# Reading a Binding Site: A MoaD/ThiS Family Protein and a Helical Minibinder

An arginine stands out at this site. It brings a positive charge to a strand whose neighborhood is otherwise largely greasy, with leucine, valine, isoleucine and proline close by, and a tyrosine in a loop near one edge. The target is a MoaD/ThiS family protein from Eubacteriales, and the binder is a 90-residue helical minibinder. Every structure and every outcome here is computed, with no laboratory measurement behind it, so whether any of these designs truly binds is unknown.

Target sequence: MALIRFLAPFNKITKVDSLQLDVKSIREMAGELVNIFGKEMDVILNKEGELSPGIVILVNRRNAHTLKGADTVLQEDSEVIIVPYIYGG

Starting binder sequence: SLPTPKQQVAFLVRRLMGEKDKKVVKKAKKLGKKAKKASDKEAEKIAKKALKLFKKVGGTKKELEAELAQYSPEDLQIVADAYLDFIALQ

The predicted pose of the binder on its target:
Amino acid sequence: MALIRFLAPFNKITKVDSLQLDVKSIREMAGELVNIFGKEMDVILNKEGELSPGIVILVNRRNAHTLKGADTVLQEDSEVIIVPYIYGG
Amino acid sequence: SLPTPKQQVAFLVRRLMGEKDKKVVKKAKKLGKKAKKASDKEAEKIAKKALKLFKKVGGTKKELEAELAQYSPEDLQIVADAYLDFIALQ
């Protein structure tokens, strides 16, 4: 299962610091987080289903934007860190 | 430990990238890209420039310090590195 970490201040939205999920990609992770936490997690993907520029996501300390974005593969021991990037537009 | 100059630049530029004035955004982006590869001494100079620009648009050092204080030292480094990498992609 992948370990999902929510750093400050994002952990105040989730009310947990971490969560383990059985997901194979950032896209699958984003869908599952919406299922668990509701619409507040809609910020991870844009309406085209691509990784939102308003979110910083690290997979094993590498920025998902430099990998395959939403299609970045997650493995059983993957660590994912989600930090909201407060950036207009 | 205290936030490093590079960590300060990461958060300052992140805030400045949200400004409507495109000249501010362009300057902030340049500072962030320079900081990613900077020595400690160079990063101090860049942080001073970034802070000056931040104050020009109404920001305060107190506001920066409050934002940085919400992170542990380990988490601060992770987030700062992520912000600088993200800024370089812009």
């Amino acid at each position: 299962m992948a370990l999902i970490r929510f750093l400050a201040p994002f952990n105040k939205i989730t009310k947990v610091d971490s969560l383990q999920l059985d997901v194979k990609s950032i896209r699958e992770m984003a869908g599952e987080l919406v299922n668990i936490f509701g619409k507040e997690m809609d910020v991870i993907l844009n309406k085209e289903g691509e990784l939102s520029p308003g979110i910083v996501i690290l997979v094993n300390r590498r920025n998902a934007h430099t990998l395959k974005g939403a299609d970045t593969v997650l493995q059983e021991d993957s660590e994912v860190i989600i930090v909201p990037y407060i950036y207009g537009g | 430990s205290l936030p490093t100059p590079k960590q300060q630049v990461a958060f300052l530029v992140r805030r400045l990238m949200g400004e409507k004035d495109k000249k501010v955004v362009k300057k902030a982006k340049k500072l962030g890209k320079k900081a990613k590869k900077a020595s400690d001494k160079e990063a101090e100079k860049i942080a001073k420039k970034a802070l000056k620009l931040f104050k020009k648009v109404g920001g305060t050092k107190k506001e920066l310090e409050a934002e940085l204080a919400q992170y542990s030292p380990e988490d601060l480094q992770i987030v700062a590195d992520a912000y600088l990498d993200f800024i370089a992609l812009q």

The arginine is the target's Arg5. Around it lie the target's Leu7, Ala8, Leu58, Arg61 and Ile81, while Val56, Val83, Pro84 and Tyr85 extend the surface. The starting binder meets this surface mostly with its last helix. Its Asp75 forms a salt bridge with target Arg5, Ile78 rests against target Ile81, and Ala82 sits on target Leu58. Each step below makes one or two swaps in the reference, meaning the best design so far. Try to guess each outcome before reading the answer.

## Step 1: Tyr83Trp and Phe86His

Q: Both swaps fall in the binder's last helix. Tyr83 lies against target Val83, and Phe86 is buried among target Pro53, Val56 and His65. What happens when they become tryptophan and histidine together?

A: Predicted affinity rises, and the double swap becomes the new reference. In the model, Trp83 keeps its place against target Val83 and adds a hydrogen bond to the backbone of Pro84. His86 still touches Val56 and His65, and gains hydrogen bonds to the backbone of Pro53 and to Asn63. Polar contacts added to a greasy patch probably help, but the swaps came together, so the credit can't be divided here.

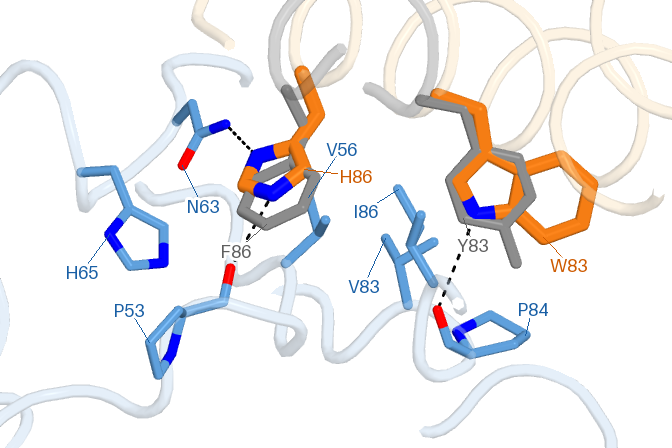
Close-up of Tyr83Trp and Phe86His, with the old side chains gray, the new ones orange and target residues Pro53, Val56, Asn63, His65, Val83, Pro84 and Ile86 blue. In every panel, a dashed line is a polar contact in that particular model; some don't hold up in repeat predictions, and the text doesn't count them.

## Step 2: Asp75Glu

Q: Asp75, in the last helix, holds a salt bridge with target Arg5. Glutamate carries the same charge on a side chain one carbon longer. Does that small change matter?

A: It brings a large predicted gain, and Glu75 is carried forward. The new residue now lies against target Leu7, while its neighbor, binder Glu74, takes over the salt bridge with Arg5. Binder Gln70 also comes to rest on target Ala8. A likely reason is that the longer acid keeps negative charge near Arg5 while offering more carbon chain to Leu7.

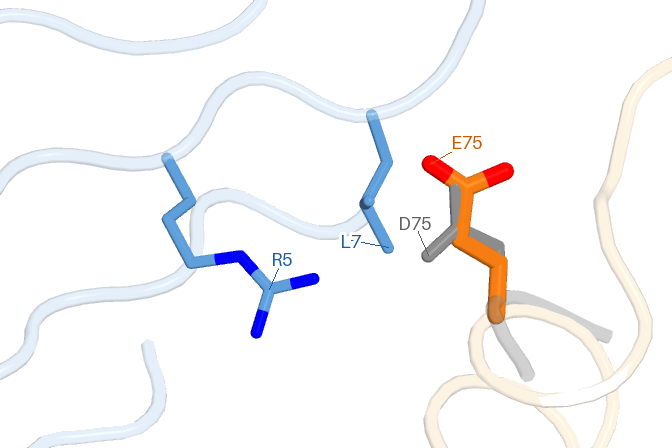
Close-up of Asp75Glu, with target residues Arg5 and Leu7.

## Step 3: Ile78Tyr and His86Ser

Q: In the reference, Ile78 nestles against target Arg61 and Ile81. One helical stretch further on, His86 touches target Val56 and Tyr85 and hydrogen-bonds to Asn63. What if they become tyrosine and serine at once?

A: The predicted effect is strongly negative, and the reference stays as it was. The model doesn't settle on a trustworthy placement for the variant, so there are no new contacts to interpret. Either swap, or the two combined, could be responsible; this step alone can't tell.

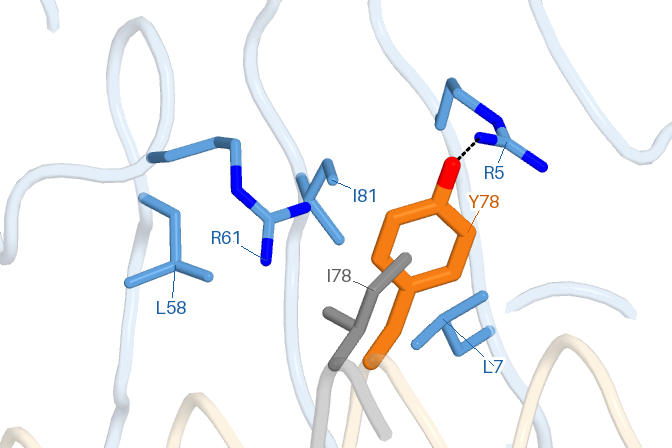
Close-up of Ile78Tyr, with target residues Arg5, Leu7, Leu58, Arg61 and Ile81.

## Step 4: Glu75Tyr

Q: Glu75 lies along target Leu7, close to Arg5. Tyrosine is larger, aromatic and uncharged, yet can still hydrogen-bond. Is it a good substitute?

A: It makes a much poorer predicted binder, so Glu75 remains. Tyr75 does keep touching target Leu7 and forms a hydrogen bond to Arg5. Elsewhere, though, binder Arg14 loses its hydrogen bond to the backbone of target Tyr85, Gln70 comes away from Ala8, and Tyr71 loses its hydrogen bond to the backbone of Ala8. Giving up a negative charge beside Arg5 may be part of the cost.

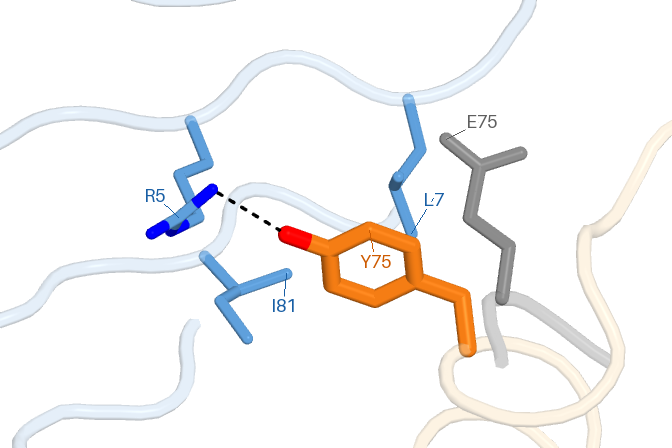
Close-up of Glu75Tyr, with target residues Arg5, Leu7 and Ile81.

## Step 5: Glu75Arg

Q: The same position, with Glu75 against target Leu7, now receives a long side chain of opposite charge. How does arginine fare?

A: Predicted affinity falls steeply, and the reference is unchanged. No reliable placement emerges, so the contacts of Arg75 can't be read. The simplest inference is charge: a second arginine near target Arg5 would bring like charges together where an acid had been.

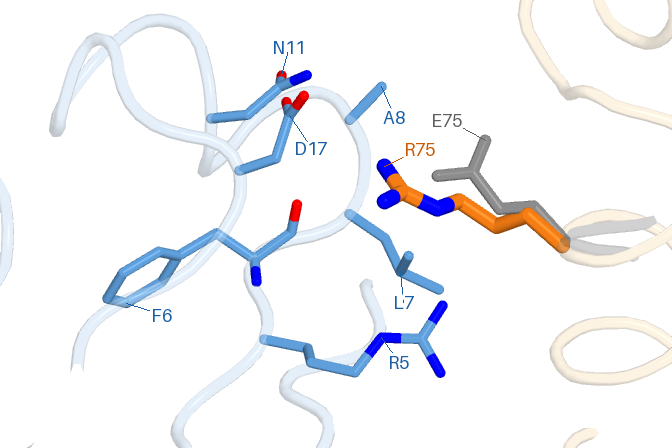
Close-up of Glu75Arg, the variant laid onto the earlier design's pose, with target residues Arg5, Phe6, Leu7, Ala8, Asn11 and Asp17.

## Step 6: Arg14Ile and Ile78Trp

Q: Arg14, in the binder's first helix, rests against target Tyr85 and hydrogen-bonds to its backbone. Ile78 touches target Arg61 and Ile81. Suppose the first becomes isoleucine and the second tryptophan?

A: A large predicted loss follows, and neither swap is kept. The variant has no dependable modelled pose, leaving the new contacts unknown. Isoleucine can't replace the hydrogen bond from Arg14's side chain, and tryptophan is far bulkier than isoleucine, but the pairing hides how much each contributes.

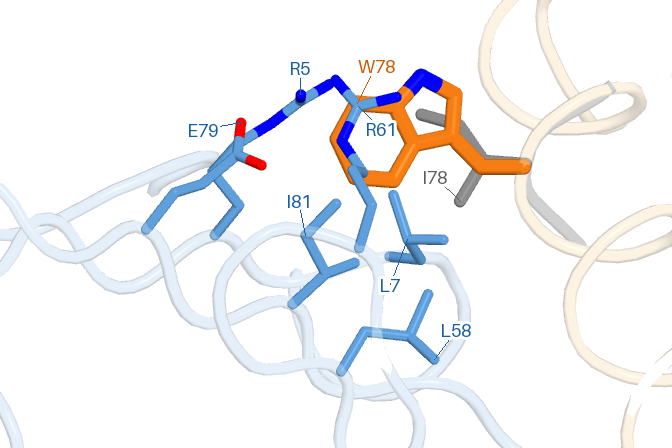
Close-up of Ile78Trp, the variant laid onto the earlier design's pose, with target residues Arg5, Leu7, Leu58, Arg61, Glu79 and Ile81.

## Step 7: Ile78Tyr

Q: Here Ile78Tyr is made by itself. Ile78 contacts target Arg61 and Ile81; would a tyrosine with a hydroxyl group do as well?

A: By prediction it does far worse, and Ile78 stays. Tyr78 holds on to target Arg61 and even hydrogen-bonds to it, but its contact with Ile81 is gone. Binder Gln70 and Tyr71 also lose their contacts with target Ala8, although His86 gains a hydrogen bond to the backbone of Pro53. A larger, more polar side chain probably suits the spot beside Ile81 poorly. This swap alone is enough for a large predicted loss, which bears on step 3.

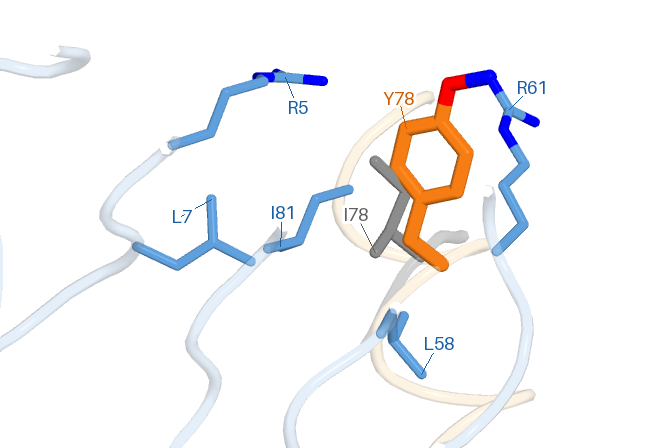
Close-up of Ile78Tyr made alone, with target residues Arg5, Leu7, Leu58, Arg61 and Ile81.

## Step 8: Ile78Phe and Val79Ile

Q: Both changes keep the side chains greasy. Ile78 sits against target Arg61 and Ile81, and its neighbor Val79 against target Val83. Can phenylalanine and isoleucine, both larger, take their places?

A: The pair is a much poorer predicted binder, and the reference holds. With no pose firm enough to trust, the contacts don't explain the result. Added bulk is a plausible problem, but nothing here separates Phe78 from Ile79.

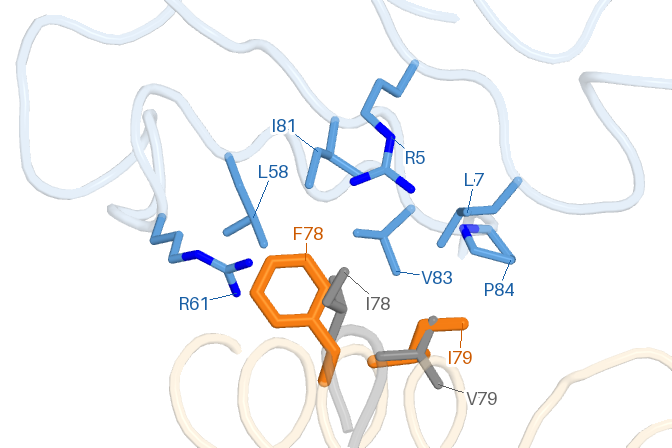
Close-up of Ile78Phe and Val79Ile, with target residues Arg5, Leu7, Leu58, Arg61, Ile81, Val83 and Pro84.

## Step 9: Arg14Phe

Q: Arg14 reaches target Tyr85, lying against it and hydrogen-bonding to its backbone. Might an aromatic ring do better next to a tyrosine?

A: Predicted affinity drops by a wide margin, so Arg14 is retained. Phe14 settles on target Ile86 instead. Binder Trp83 also reaches Ile86, Ala82 reaches Val83, and His86 hydrogen-bonds to the backbone of Pro53. In exchange, His86 leaves Tyr85, while Gln70 and Tyr71 leave Ala8. Phenylalanine can't make a side-chain hydrogen bond, which may explain part of the loss.

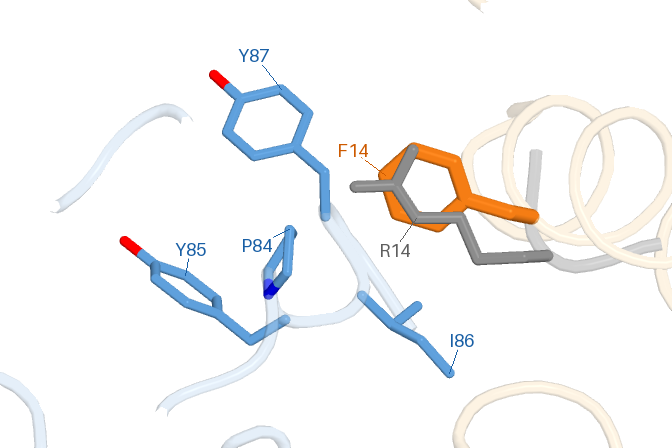
Close-up of Arg14Phe, with target residues Pro84, Tyr85, Ile86 and Tyr87.

## Step 10: Arg14Met

Q: Methionine is long and flexible like arginine, but has no charge. Can it stand in for Arg14 beside target Tyr85?

A: The predicted effect is heavily negative, and the swap is dropped. Met14 turns up against target Tyr87 rather than Tyr85. Three other binder contacts vanish: His86 with Asn63, Ile87 with Tyr85, and Leu89 with Thr66. Length without arginine's polar end seems insufficient.

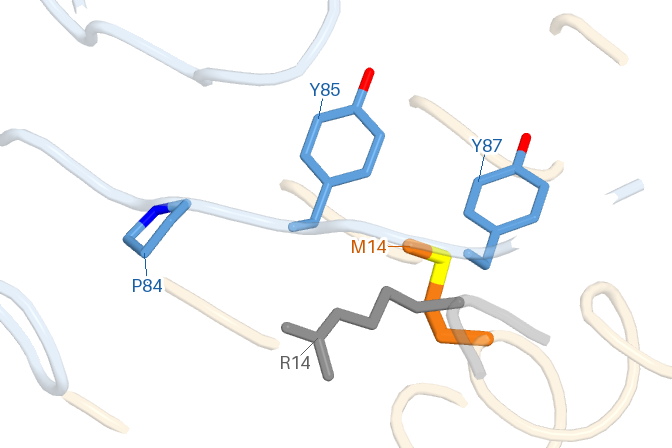
Close-up of Arg14Met, with target residues Pro84, Tyr85 and Tyr87.

## Step 11: Ala82Gly

Q: Ala82, in the middle of the last helix, places its small methyl group on target Leu58. What does removing that methyl do?

A: For so small a change, the predicted loss is large, and Ala82 stays. Gly82 has only faint contact with target Val56 and Leu58, though His86 gains a hydrogen bond to the backbone of Pro53. Glycine has no side chain to fill the space and tends to loosen helices, so either effect could contribute.

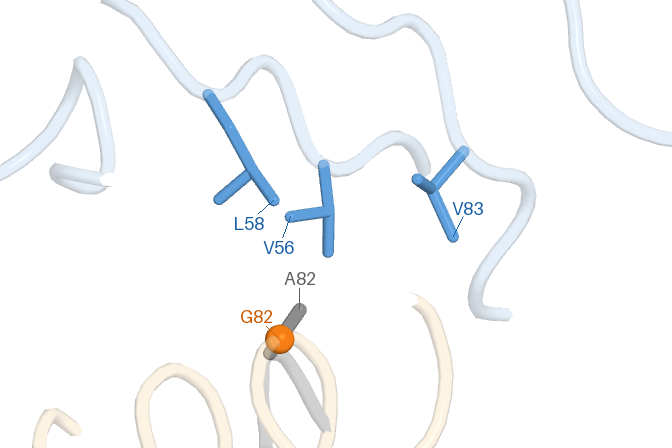
Close-up of Ala82Gly, with target residues Val56, Leu58 and Val83.

## Step 12: Arg14His

Q: Histidine is polar and aromatic, but shorter than arginine. Can it replace Arg14, with its contact and backbone hydrogen bond at target Tyr85?

A: It yields a far poorer predicted binder, and the reference is untouched. His14 lies against target Tyr85 and Tyr87 but makes no hydrogen bond there. Binder Gln70 parts from Ala8 and Ile87 from Tyr85, while His86 picks up the backbone of Pro53. The shorter side chain may be unable to recover what Arg14 provides.

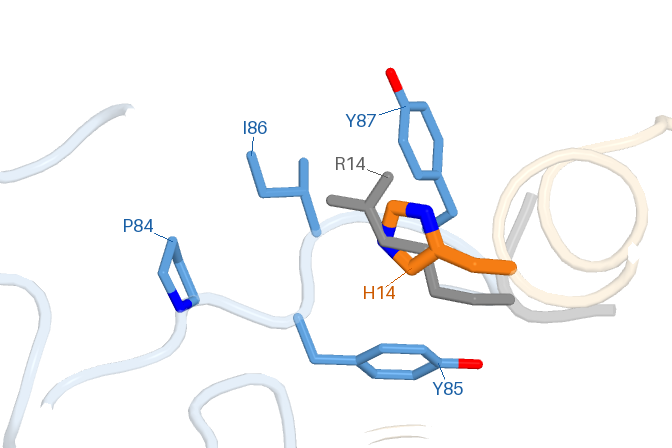
Close-up of Arg14His, with target residues Pro84, Tyr85, Ile86 and Tyr87.

## Step 13: Arg14Lys

Q: Lysine is the most conservative exchange for Arg14, since it keeps the positive charge and much of the length. Is that enough at target Tyr85?

A: Not according to the prediction, which falls sharply; arginine is kept. Lys14 touches target Tyr85 and Tyr87, yet the hydrogen bond to the backbone of Tyr85 is missing. Positive charge alone therefore seems not to account for arginine's value here.

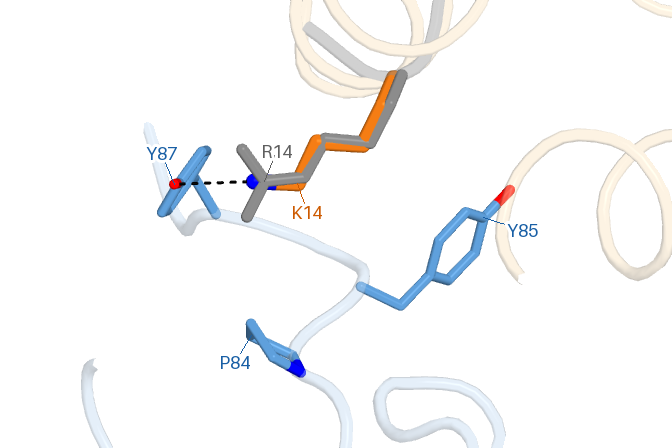
Close-up of Arg14Lys, with target residues Pro84, Tyr85 and Tyr87.

## Step 14: His86Ser

Q: Now His86Ser appears without a partner. His86 touches target Val56 and Tyr85 and hydrogen-bonds to Asn63; serine is polar too, but much smaller. Is polarity enough?

A: A steep predicted loss says no, and His86 remains. Ser86 has only slight contact with target Val56 and Ile86, and binder Leu89 comes off Thr66. Serine is probably too small to fill the space of the histidine ring. Like Ile78Tyr, this swap is damaging by itself in the predictions, so both halves of step 3 look unfavorable.

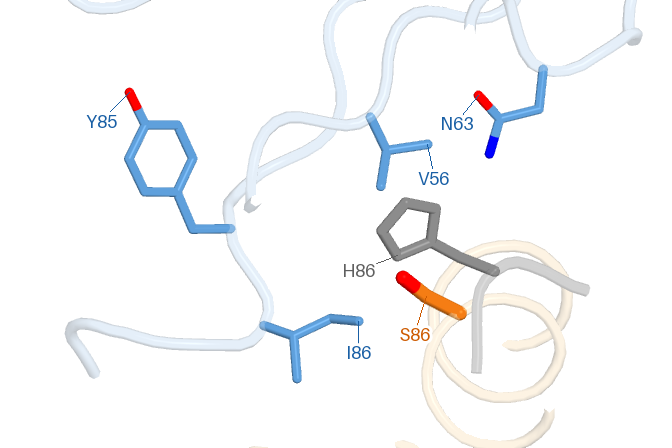
Close-up of His86Ser, with target residues Val56, Asn63, Tyr85 and Ile86.

## Step 15: Gln90Glu

Q: Gln90 is the binder's last residue, in a loop, with only a glancing contact with target Tyr85. Glutamate is almost the same size but negatively charged. Does anything change?

A: Predicted affinity improves plainly, and Glu90 joins the reference. Its contact with target Tyr85 is as slight as before, so the listed contacts don't explain the gain. The added charge is the obvious difference, but how it would help is unclear.

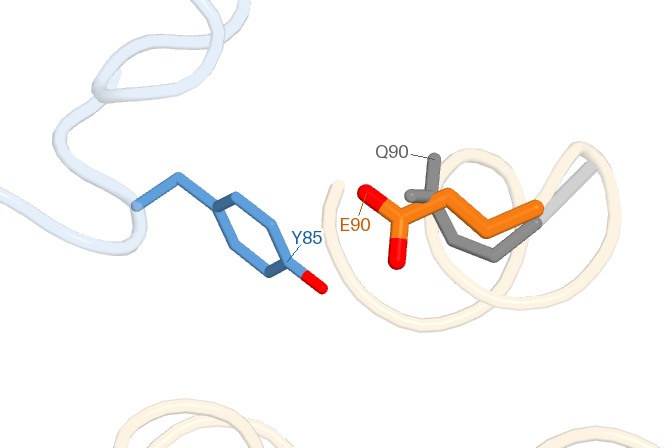
Close-up of Gln90Glu, with target residue Tyr85.

## Step 16: His86Phe

Q: This swap restores the starting design's phenylalanine at position 86, now alongside the later changes. His86 touches target Val56 and Tyr85 and hydrogen-bonds to Asn63. Does the greasier ring serve equally well?

A: The prediction turns much worse, and histidine stays. Phe86 is well surrounded, by target Val56, His65 and Ile86, but has no hydrogen bond to Asn63. Binder Arg14, Trp83 and Ile87 all lose contact with Tyr85, while Trp83 gains Pro84. Phenylalanine's lack of a polar group is a likely factor. In this later reference, then, histidine is favored in its own right.

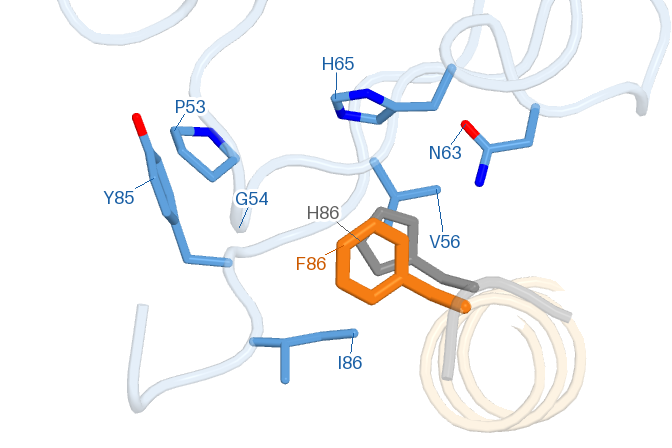
Close-up of His86Phe, with target residues Pro53, Gly54, Val56, Asn63, His65, Tyr85 and Ile86.

## Step 17: Ile87Glu

Q: Ile87, near the end of the last helix, lies against target Tyr85. What if a charged glutamate takes its place?

A: The result is a far poorer predicted binder, and Ile87 is kept. Glu87 finds no lasting contact with the target. Binder Ala82 leaves Leu58, Trp83 leaves Tyr85 and His86 loses Asn63, while Arg14 gains Ile86, Met17 gains Tyr87 and Trp83 gains Pro84. A charged side chain is probably a poor replacement for a greasy one against an aromatic ring.

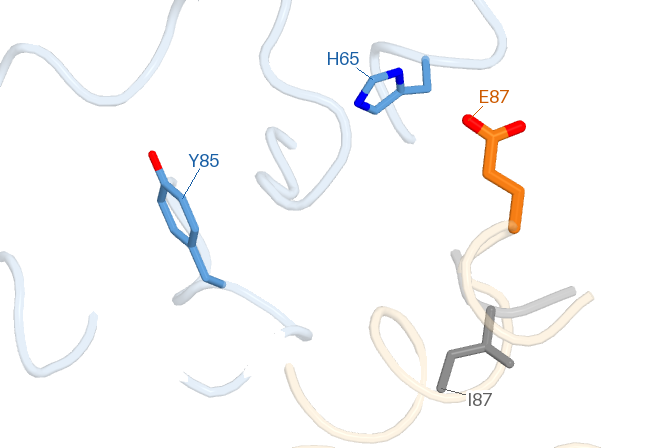
Close-up of Ile87Glu, with target residues His65 and Tyr85.

## Step 18: Ala82Leu

Q: If Ala82 rests on target Leu58, might a larger greasy residue cover more of the surface?

A: Leucine brings a large predicted loss instead, and alanine remains. Leu82 contacts target Val56 and Val83, but the whole binder shifts in the model. Ile78 leaves Ile81, Trp83 leaves Val83 and Arg14 leaves Tyr85, while new contacts form at Ile86, Tyr87 and Pro84. The extra bulk probably doesn't fit the close approach that alanine allows.

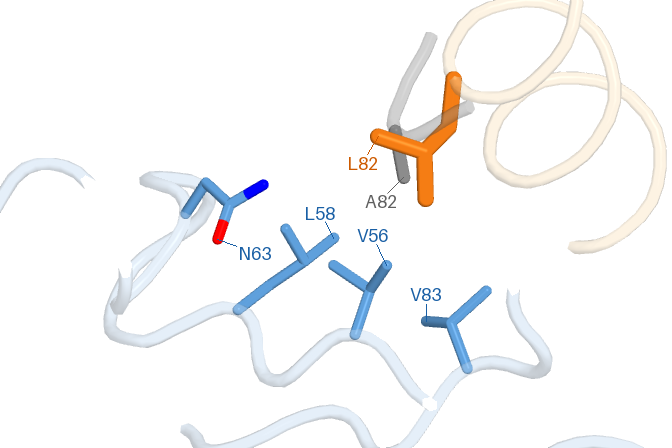
Close-up of Ala82Leu, with target residues Val56, Leu58, Asn63 and Val83.

## Step 19: Arg14Glu

Q: Last at position 14 comes a reversal of charge. Arg14 touches target Tyr85 and hydrogen-bonds to its backbone; can glutamate find an equivalent?

A: It finds a different contact, but predicted affinity still falls far, and Arg14 stays. Glu14 lies against target Ile86 and hydrogen-bonds to the backbone of Tyr87. Binder Trp83, His86 and Ile87 all lose Tyr85, though His86 gains the backbone of Pro53. A hydrogen bond at a neighboring residue evidently doesn't make up for the change in the model.

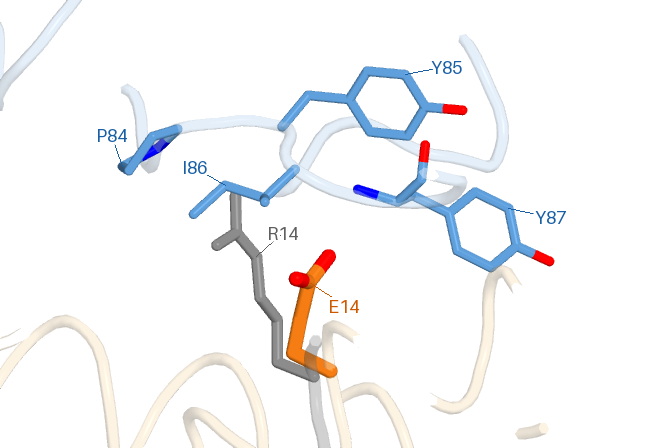
Close-up of Arg14Glu, with target residues Pro84, Tyr85, Ile86 and Tyr87.

## The best design

The best predicted design is the reference set at step 15. It differs from the start by Asp75Glu, Tyr83Trp, Phe86His and Gln90Glu, and its predicted affinity is far higher than the starting design's.

Final binder sequence: SLPTPKQQVAFLVRRLMGEKDKKVVKKAKKLGKKAKKASDKEAEKIAKKALKLFKKVGGTKKELEAELAQYSPEELQIVADAWLDHIALE

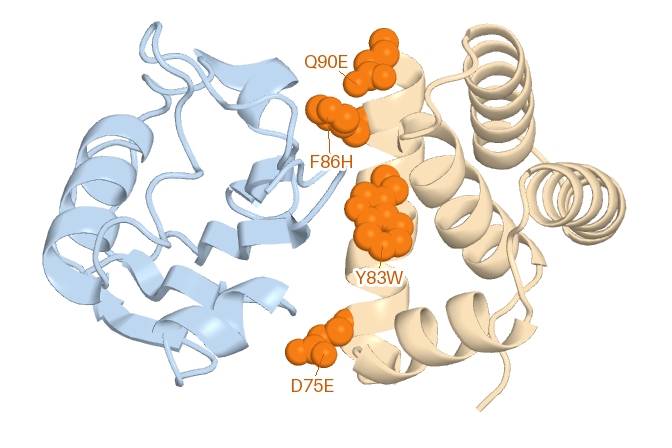
The whole final complex, with the target pale blue, the binder pale orange and the side chains that differ from the start shown as orange spheres.

## What this target wants from a binder

Near target Arg5, the predictions favor acid. Glutamate at binder position 75 does better than aspartate, and tyrosine and arginine do much worse, while Glu74 holds the salt bridges to Arg5 and Arg61.

Along the greasy center, they favor a close fit. Ile78 suits the spot by Arg61 and Ile81, and tyrosine there is unfavorable by itself; tryptophan and phenylalanine were tried only with other swaps, so their share is uncertain. Ala82 should stay small but not vanish, since both glycine and leucine lose heavily. Val79 was changed only alongside Ile78, so its own preference is unknown.

Around Val56, Asn63 and Tyr85, position 86 favors a ring that can also hydrogen-bond: histidine outranks both serine and phenylalanine. Trp83 fits well in the model beside Val83, Pro84 and Tyr85, but its gain arrived with His86 and was never isolated. Ile87 should remain greasy against Tyr85, at least rather than become glutamate.

Arg14 is the demanding position at the edge. Phenylalanine, methionine, histidine, lysine and glutamate all fall far in the predictions, and none keeps the hydrogen bond to the backbone of Tyr85; isoleucine also failed, though only in a pair. At the chain's end, glutamate at position 90 is favored for reasons the contacts don't show. Overall, the predictions advise against adding bulk at the center, placing positive charge beside Arg5, or giving up Arg14.